# Design review: an antibody Fv against FAD assembly factor SdhE

Target, SdhE from Spongiibacteraceae: MYTENEIKRIYWGCRRGMLELDLVMVPFFEQRFRQLAERDQQRFVRLLECEDTQLFQWFLGKEQPEDADLAAIVEAINAFSKGTAP

Starting Fv, with heavy (HC) and light (LC) chains each numbered sequentially: VH: QVQLVQSGAEVKKPGSSVKVSCKASGGSFSSYVTSWVRQAPGQGLEWMGGILVIKGIANYAQKFQGRVTITADESTSTAYMELSSLRSEDTAVYYCARHEKSESASSLRYYYIMAIWGQGTTVTVSS VL: QSALTQPASVSASPGQSITISCTGTSSDDGLIKYVSWYQQHPGKAPKLLIFDVSNRPSGVSHRFSGSKSGNTASLTISGLQAEDEADYYCASITLYSLTVFGTGTKVTVL

Backbone model:
């Protein structure tokens, strides 16, 4: 369970300075993070530790995470992005 | 070498809409963000929003939310920005800018930054 | 949403150095990171000079350097030349904006 200050820090961590990632990660965080089960919240926080180029390849579907926990949260993010495509 | 070419100048009446195009040539289009930035006469740069074409995701600065729509057509490598309910304060030069992979001489990493800009499109809103 | 604060103008003689500041607000909501700098000559589109605080793209003179301390980024132009007379903008992300430009600084070469 994350405190409000911790949630703000995680939110700040979603802002990578690479719009290609920020356009994917920020809307997901804003709309889904608080509603995720604690396990999935922890997966998201761990995902933030990954390098930007690796994240981008996963979000494009050009590569898949080998780690099962990262794969689960990447899948959730990509599913969300499909549902919000213009 | 990617180049961005924008549509020509427009004169519009208050309350109408304008749609500016930005055609990319000489490289990939879909896996990059195209941003829109405006500059009113004698004023600074103002980010309006951007689109990640391959995911179909657009995002807008809060100031423009509800009035701006950013779209893209992959088949023509063209991004569009439409601004509605125009006011005289919307008189500005509108730029598209493309985020490109860039590297520093001192770094082994690549960064995505607004490195390529269109020539600008002047939109004048007057009665 | 507020622009990042820059001085309105800076001037110096050829060969001198100048520094342009770029500051977010003092609150957590105005923290800046991944600062970039742009040069704009009259009637022209902006040109990228510095990204991620201190990195120069290929083809940008080493006379341009960037740094950041706390919530203030700085662009330094050494060996000032006539062609450096232009407007300069910082850009960054903040908690509430994916991209925010600074207010702009007009550099005059005396």
């Amino acid at each position: 369970m994350y405190t409000e200050n911790e949630i703000k820090r995680i939110y700040w961590g979603c802002r990578r300075g690479m719009l290609e990632l920020d356009l994917v990660m920020v809307p997901f965080f804003e709309q889904r993070f608080r509603q995720l089960a604690e396990r999935d919240q922890q997966r998201f926080v761990r995902l933030l530790e990954c390098e930007d180029t690796q994240l981008f390849q996963w979000f494009l579907g050009k590569e898949q995470p080998e780690d099962a926990d990262l794969a689960a949260i990447v899948e959730a993010i990509n599913a969300f992005s499909k549902g919000t495509a213009p | 070498q990617v180049q961005l070419v924008q549509s020509g100048a427009e004169v519009k009446k208050p309350g109408s809409s304008v749609k500016v195009s930005c055609k990319a040539s000489g490289g990939s289009f879909s896996s990059y963000v195209t941003s829109w930035v405006r500059q009113a006469p004698g004023q600074g740069l103002e980010w309006m929003g951007g689109i990640l074409v391959i995911k179909g995701i657009a995002n807008y600065a809060q100031k423009f939310q509800g009035r701006v729509t950013i779209t893209a057509d992959e088949s023509t490598s063209t991004a569009y920005m439409e601004l509605s309910s125009l006011r005289s304060e919307d008189t500005a030069v509108y730029y598209c800018a493309r985020h490109e992979k860039s590297e520093s001489a001192s770094s082994l990493r690549y960064y995505y930054i607004m490195a390529i800009w269109g020539q600008g499109t002047t939109v004048t809103v007057s009665s | 949403q507020s622009a990042l604060t820059q001085p309105a103008s800076v001037s110096a003689s050829p060969g001198q150095s100048i520094t342009i500041s770029c500051t977010g607000t003092s609150s957590d909501d105005g923290l800046i990171k991944y600062v970039s700098w742009y040069q704009q000559h009259p009637g022209k589109a902006p040109k990228l000079l510095i990204f991620d605080v201190s990195n120069r793209p290929s083809g940008v003179s080493h006379r341009f350097s960037g740094s950041k301390s706390g919530n203030t980024a700085s662009l330094t132009i050494s060996g000032l030349q006539a062609e450096d007379e232009a407007d300069y903008y910082c850009a960054s992300i903040t908690l509430y904006s994916l991209t925010v430009f600074g207010t702009g600084t007009k550099v005059t070469v005396l």

All structures and binding outcomes here are computed predictions, not measurements.

## HC Ile51→Val, LC Asp28→Gly, LC Leu31→Ile

HC Ile51 grazes target Leu23, LC Asp28 grazes target Lys8, and LC Leu31 rests against target Trp12. In this binder, the three changes reduce predicted binding, so the starting design remains the running best. The variant has no reliable pose, leaving its contacts and the cause unknown.

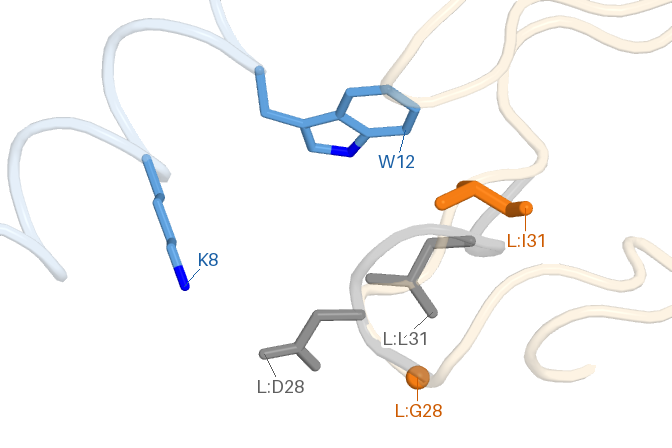
LC Leu31→Ile and Asp28→Gly are shown near target Lys8 and Trp12, with old side chains gray, new ones orange and target residues blue. Here and below, any dashes link polar atoms that lie close in one sampled model; the description keeps to bonds found in a majority of the models.

## HC Tyr112→Asp, LC Lys33→Thr, LC Ser97→Arg

HC Tyr112 lies against target Met18 and Glu20. LC Lys33 contacts target Trp12 and Arg15 and hydrogen-bonds to their backbones, while LC Ser97 brushes that arginine.

With these changes, predicted binding weakens. No dependable pose emerges, but repulsion is plausible: aspartate could land near target Glu20, and arginine near target Arg15.

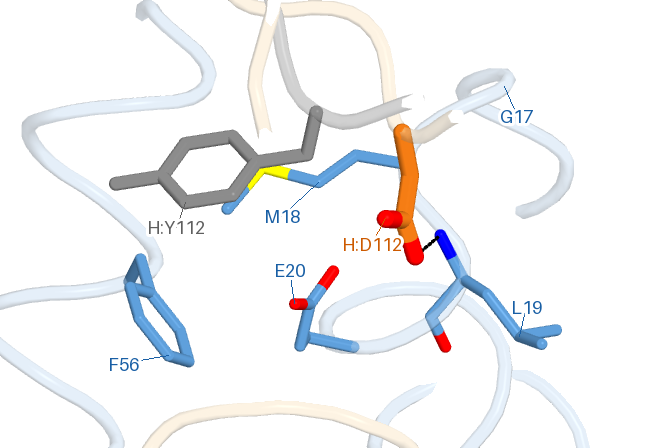
HC Tyr112→Asp is shown with target Met18, Glu20 and Phe56.

## HC Ile54→Ser, LC Asp29→Leu, LC Thr94→Ser

HC Ile54 sits against target Leu60, LC Asp29 forms a salt bridge with target Lys8, and the LC Thr94 backbone hydrogen-bonds to target Arg15.

If you make these changes, modeled binding goes down. The new pose is uncertain, though serine at HC 54 would offer target Leu60 much less nonpolar surface.

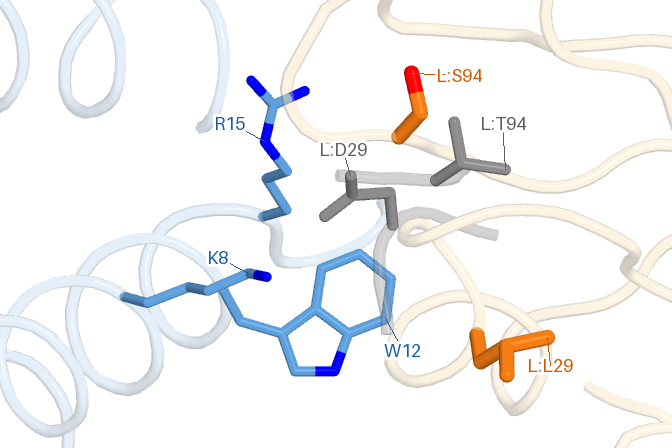
LC Thr94→Ser and Asp29→Leu are overlaid on the earlier pose beside target Lys8, Trp12 and Arg15.

## LC Leu31→Arg, LC Lys33→Arg, LC Leu95→Lys

All three original residues touch target Trp12. LC Lys33 and Leu95 also hydrogen-bond to target Arg15, and the leucine reaches target Lys8 and Tyr11.

This variant is predicted to be affinity-lowering. It cannot be placed with confidence, but extra positive charge may sit poorly near target Lys8 and Arg15.

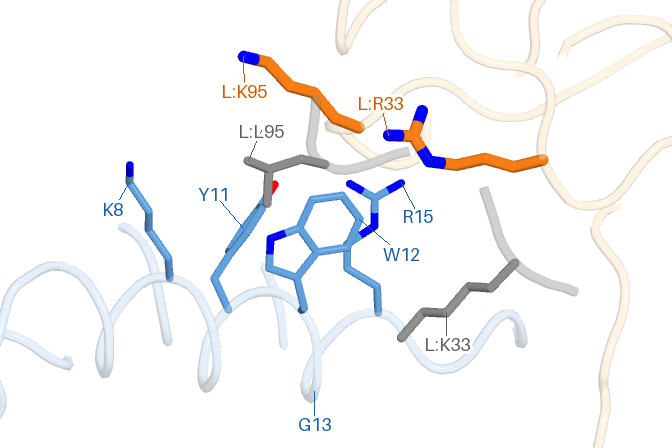
LC Leu95→Lys and Lys33→Arg appear with target Lys8, Tyr11, Trp12 and Arg15.

## HC His99→Asp, HC Tyr111→Arg, HC Ile113→Arg

In CDR-H3, HC His99 leans on target Leu19, while HC Tyr111 and Ile113 make no lasting contact. Edited this way, the binder is expected to bind more strongly, and it becomes the running best.

Both arginines skim target Gly17, and LC Leu98 gains contact with target Leu23. HC Asp99 sits near the like-charged target Glu20, normally a liability, so the contacts explain the gain poorly.

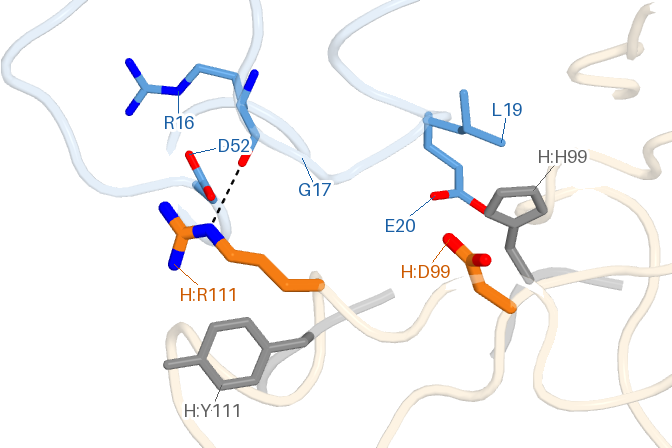
HC Tyr111→Arg and His99→Asp appear near target Gly17, Leu19, Glu20 and Asp52, with the old binder overlaid on the new pose.

## HC Gly56→Ala, LC Ile32→Asn, LC Thr94→Asp

HC Gly56 brushes target Ala85 and Pro86, LC Ile32 grazes target Trp12, and LC Thr94 bonds through its backbone to target Arg15. The predicted verdict on this variant is an impaired binder.

Without a trustworthy pose, the cause is unclear. An aspartate near an arginine need not form a salt bridge, since its side chain may point elsewhere.

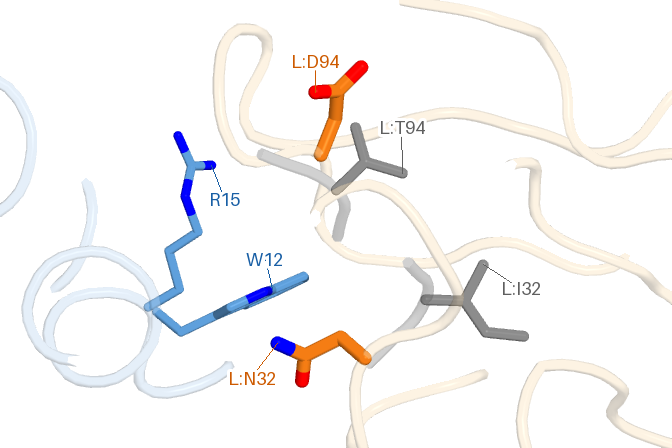
LC Thr94→Asp and Ile32→Asn are overlaid on the earlier pose beside target Trp12 and Arg15.

## HC Ser31→Asp, LC Asp29→Val, LC Thr94→Ala

In the running best, HC Ser31 contacts target Phe56, LC Asp29 only grazes target Lys8, and LC Thr94 keeps its backbone bond to target Arg15. In this binder, the changes boost predicted binding, and all three carry forward.

HC Asp31 and LC Ala94 preserve the old contacts. LC Val29 and Ile93 take over from LC Leu31 and Lys33 in packing against target Trp12. LC Leu98 gains a backbone hydrogen bond to target Arg15, while LC Lys33 loses its bond there. Nonpolar valine may suit the indole ring, though its effect is not isolated.

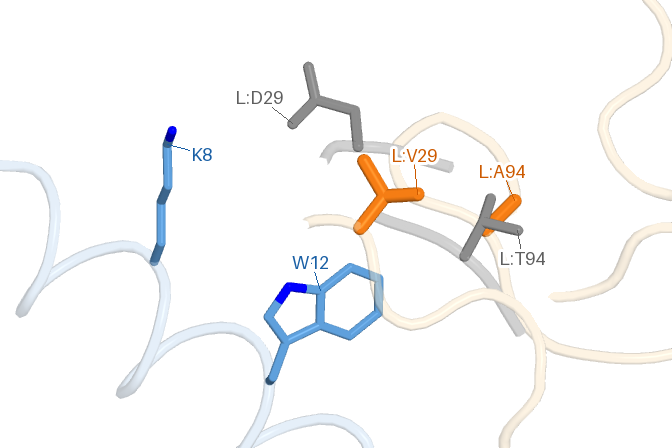
LC Thr94→Ala and Asp29→Val are shown with target Lys8 and Trp12.

## HC Leu108→Gly

HC Leu108, in CDR-H3, has no persistent target contact. With glycine there, predicted binding improves, giving a new running best.

HC Gly108 only brushes target Asp52, and HC Arg111 loses its salt bridge to that residue, so contacts do not explain the gain. Glycine may let the loop bend more comfortably.

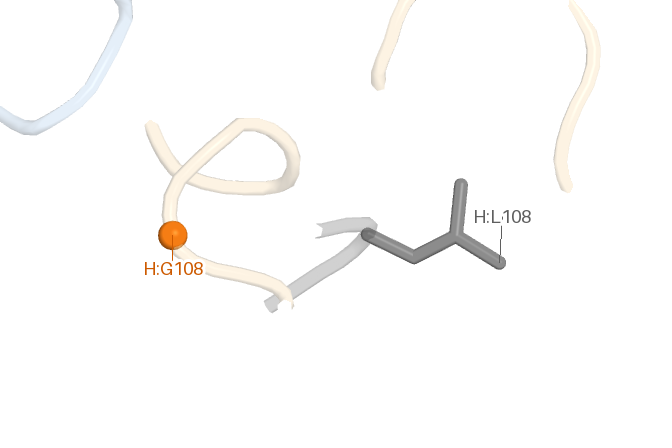
HC Leu108→Gly is shown with the old binder overlaid on the new pose and no target residue near enough to draw.

## HC Ile57→Lys, LC Ala94→Ser, LC Leu95→Met

HC Ile57 rests on target Val24, the LC Ala94 backbone bonds to target Arg15, and LC Leu95 lies against target Tyr11 and Trp12. If you make these changes, predicted binding goes down sharply.

Both LC positions keep their contacts, and LC Met95 adds a backbone hydrogen bond to target Tyr11. HC Lys57 meets target Pro27 instead of Val24, making charge on this nonpolar patch the likeliest cause.

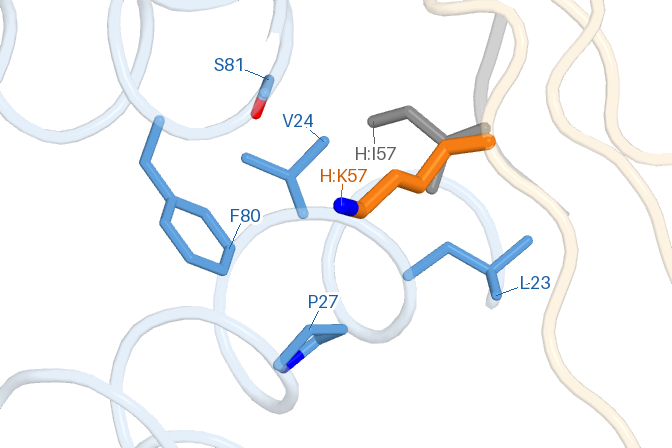
HC Ile57→Lys is shown with target Leu23, Val24 and Pro27.

## HC Gly108→Asn, HC Arg111→Gln, LC Leu95→Ala

HC Gly108 skims target Asp52, HC Arg111 contacts target Met18, and LC Leu95 covers target Tyr11 and Trp12. The variant is modeled as affinity-lowering.

HC Asn108 grazes target Glu51 and Thr53, while HC Gln111 and LC Ala95 hold no steady contact. Those two side chains are probably too short to reach.

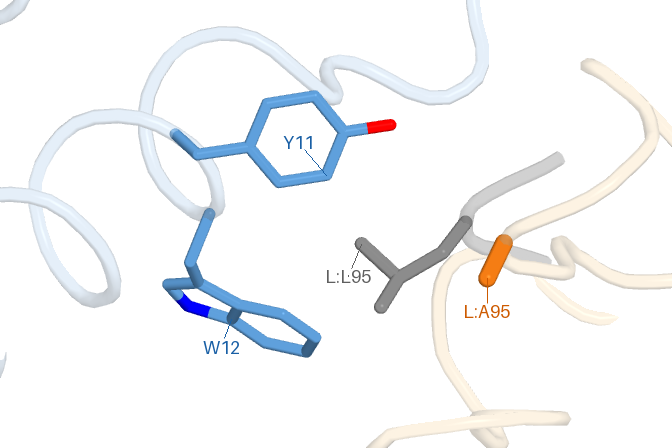
LC Leu95→Ala appears beside target Tyr11 and Trp12.

## HC Asn59→Tyr, HC Gly108→Tyr, HC Tyr112→Ser

HC Asn59 sits against target Leu23, HC Gly108 skims target Asp52, and HC Tyr112 now lacks a stable contact. So edited, the binder is expected to bind far less strongly.

No reliable pose results. The bulky new tyrosines may crowd the interface or reshape CDR-H3.

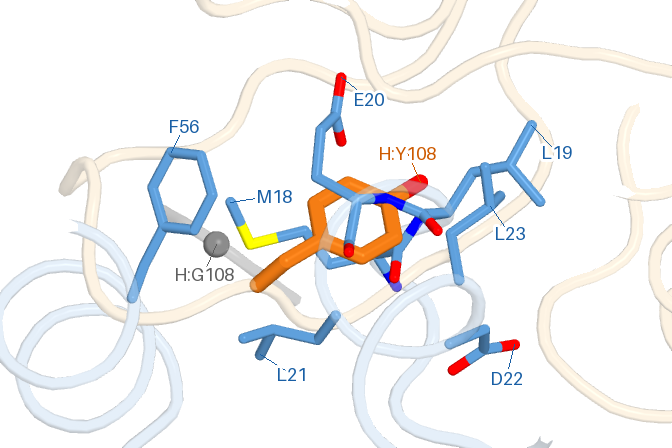
HC Gly108→Tyr is overlaid on the earlier pose with target Met18 through Leu23 and Phe56.

## HC Tyr112→Lys, LC Lys33→Arg, LC Leu95→Lys

HC Tyr112 has no steady partner, while LC Leu95 covers target Tyr11 and Trp12. In the running best, LC Lys33 again bonds to the backbones of both target Trp12 and Arg15. The computed verdict is a severely impaired binder.

Neither new lysine holds a contact, and LC Arg33 lies close to target Arg16. HC Val33 loses its backbone bond to target Glu20, and packing is lost between HC Asp31 and target Phe56 and between LC Leu98 and target Leu19. Repulsion between the arginines may unsettle the wider interface.

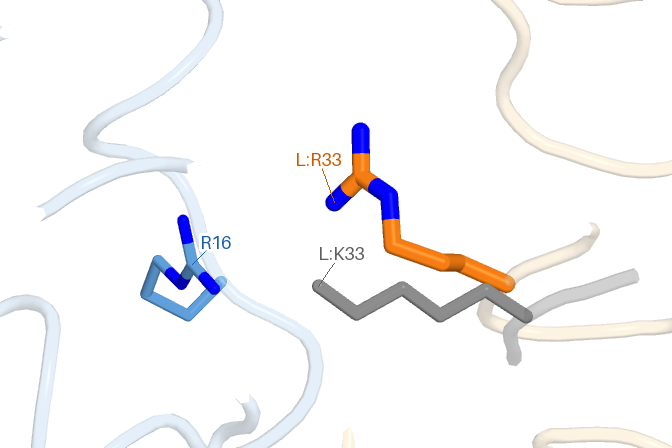
LC Lys33→Arg appears near target Arg16, with the old binder overlaid on the new pose.

## HC Ser35→Phe, HC Asn59→Asp, HC Arg111→Glu

HC Ser35 grazes target Leu19, HC Asn59 contacts target Leu23, and HC Arg111 rests on target Met18. In this binder, the changes greatly reduce predicted binding.

HC Phe35 now meets target Leu19, which LC Leu98 loses, and LC Ser97 gains a backbone bond to target Arg15. HC Asp59 only brushes target Leu23, and HC Glu111 target Gly17. The acids probably suit this nonpolar and acidic surface poorly, and the phenylalanine may displace useful packing.

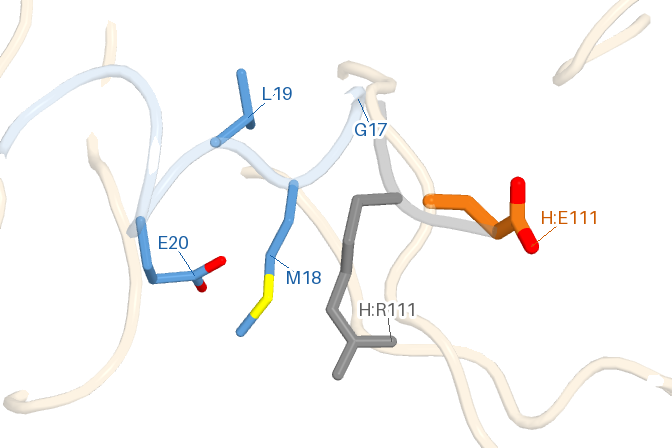
HC Arg111→Glu is shown with target Gly17 through Glu20.

## HC Ala105→Ser, HC Tyr112→Ile, LC Leu95→Lys

Neither HC residue steadily touches the target, while LC Leu95 lies against target Tyr11 and Trp12. With these changes, modeled binding improves, and the design becomes the running best.

LC Lys95 keeps both aromatic contacts, plausibly through its aliphatic stem. HC Ser105 and Ile112 find no steady partner, and HC Asp31 leaves target Phe56, so the gain is unexplained. Both earlier designs with LC Lys95 also carry LC Arg33, which may be their liability.

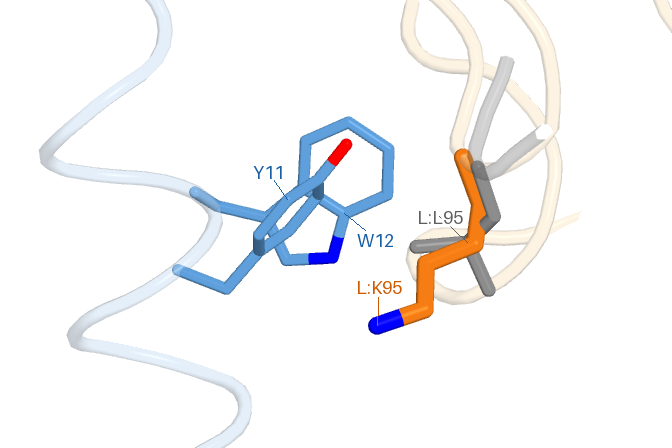
LC Leu95→Lys appears beside target Tyr11 and Trp12.

## HC Asn59→Leu, HC Lys101→Asp, HC Tyr110→Gly, LC Thr99→Leu

HC Asn59 touches target Leu23, and HC Tyr110 lies across target Met18, Thr53 and Phe56. HC Lys101 has no steady contact, and LC Thr99 grazes target Arg15. If you make these changes, predicted binding goes up, and all four carry forward.

HC Leu59 spans target Leu23 and Pro27. HC Gly110 only skims target Gly17 and Met18, while HC Arg109 leaves target Gly17 to lie against Met18 and Phe56 and form a salt bridge with Glu20. HC Asp99 no longer crowds that glutamate, and contacts at HC 101 and LC 99 are unchanged. Better nonpolar packing and room for the arginine may both contribute.

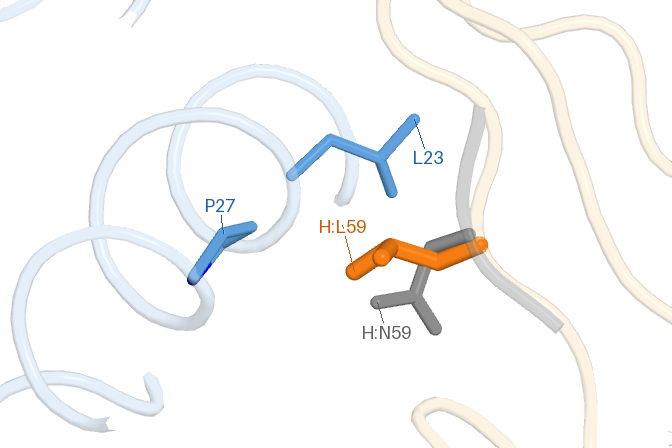
HC Asn59→Leu is shown with target Leu23 and Pro27.

## HC Leu59→Gly, HC Ile112→Glu, LC Ser97→Phe

HC Leu59 covers target Leu23 and Pro27, and LC Ser97 brushes target Arg15. HC Ile112 now rests on target Gly17, with a hydrogen bond between their backbones. This variant is predicted to be strongly affinity-lowering.

HC Gly59 scarcely reaches target Leu23, and HC Glu112 and LC Phe97 hold no contact. The pose shifts: HC Asp31 pairs with target Lys62 and HC Ile57 meets target Ser81, but HC Asp99 returns beside target Glu20. HC Val33 loses its bond to target Glu20 and its contact with Leu23, and HC Ile54 leaves target Leu60. Removing nonpolar anchors probably lets the binder slip.

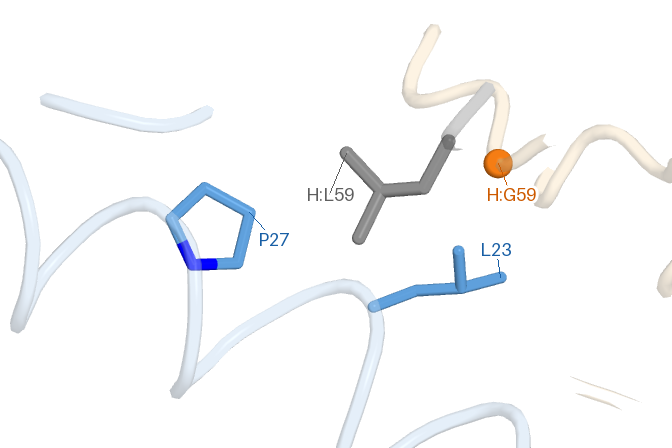
HC Leu59→Gly is shown with target Leu23 and Pro27.

## HC Leu59→Asn, HC Met114→Ser, LC Ala94→Ser, LC Leu98→Phe

HC Leu59 spans target Leu23 and Pro27, while HC Met114 has no steady contact. LC Ala94 and Leu98 bond through their backbones to target Arg15, and the latter also touches target Leu19, Asp22 and Leu23. Edited this way, the binder is expected to bind less strongly.

HC Asn59 only grazes its partners, HC Ser114 makes no lasting contact, and LC Ser94 keeps its bond. LC Phe98 contacts target Arg15, Asp22, Leu23 and Val26 but gives up Leu19 and the hydrogen bond. A poorer fit at either leucine site could explain the loss.

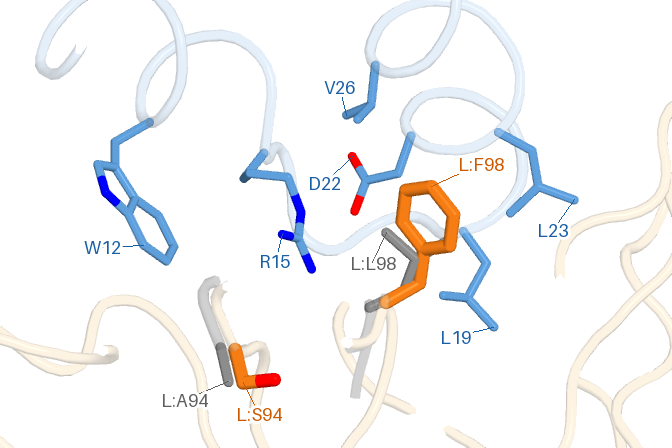
LC Leu98→Phe and Ala94→Ser appear with target Arg15, Leu19, Asp22, Leu23 and Val26.

## The overall best design

The best design is the one completed by HC Asn59→Leu, Lys101→Asp and Tyr110→Gly with LC Thr99→Leu. It is predicted to bind far better than the start, with a confidently modeled interface.

Its sequence: VH: QVQLVQSGAEVKKPGSSVKVSCKASGGSFSDYVTSWVRQAPGQGLEWMGGILVIKGIALYAQKFQGRVTITADESTSTAYMELSSLRSEDTAVYYCARDEDSESSSSGRGRIRMAIWGQGTTVTVSS VL: QSALTQPASVSASPGQSITISCTGTSSDVGLIKYVSWYQQHPGKAPKLLIFDVSNRPSGVSHRFSGSKSGNTASLTISGLQAEDEADYYCASIAKYSLLVFGTGTKVTVL

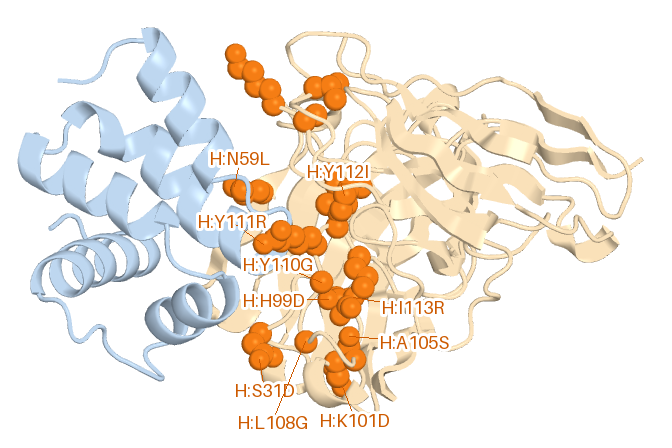
The final complex shows the target in pale blue and the binder in pale orange, with side chains that differ from the start as orange spheres.

## What SdhE wants from a binder

The predictions favor aliphatic side chains over target Leu19, Leu23, Val24 and Pro27, supplied by HC Val33, Ile57 and Leu59 and LC Leu98. Nearby, HC Ile54 covers target Leu60, and HC Lys55 hydrogen-bonds to target Asn78 and the Phe59 backbone.

For the target's acids, they favor CDR-H3 arginines: HC Arg109 pairs with target Glu20, and HC Arg111 with target Asp52. That glutamate also meets HC Leu52 and the HC Val33 backbone, while HC Ile112 holds target Gly17. Glycine at HC 108 is the only change with a predicted benefit on its own.

On the light chain, they favor backbone hydrogen bonds from LC Ala94 and Leu98 to target Arg15, with LC Tyr34 over target Arg16 and Gly17. Target Trp12 takes LC Ile93 and a long side chain at LC 95.

The predictions disfavor designs with lysine at HC 57, glycine or aspartate at HC 59, glutamine or glutamate at HC 111, serine or a charged residue at HC 112, or arginine or threonine at LC 33. Each appears only alongside other changes, so these are cautions rather than isolated effects.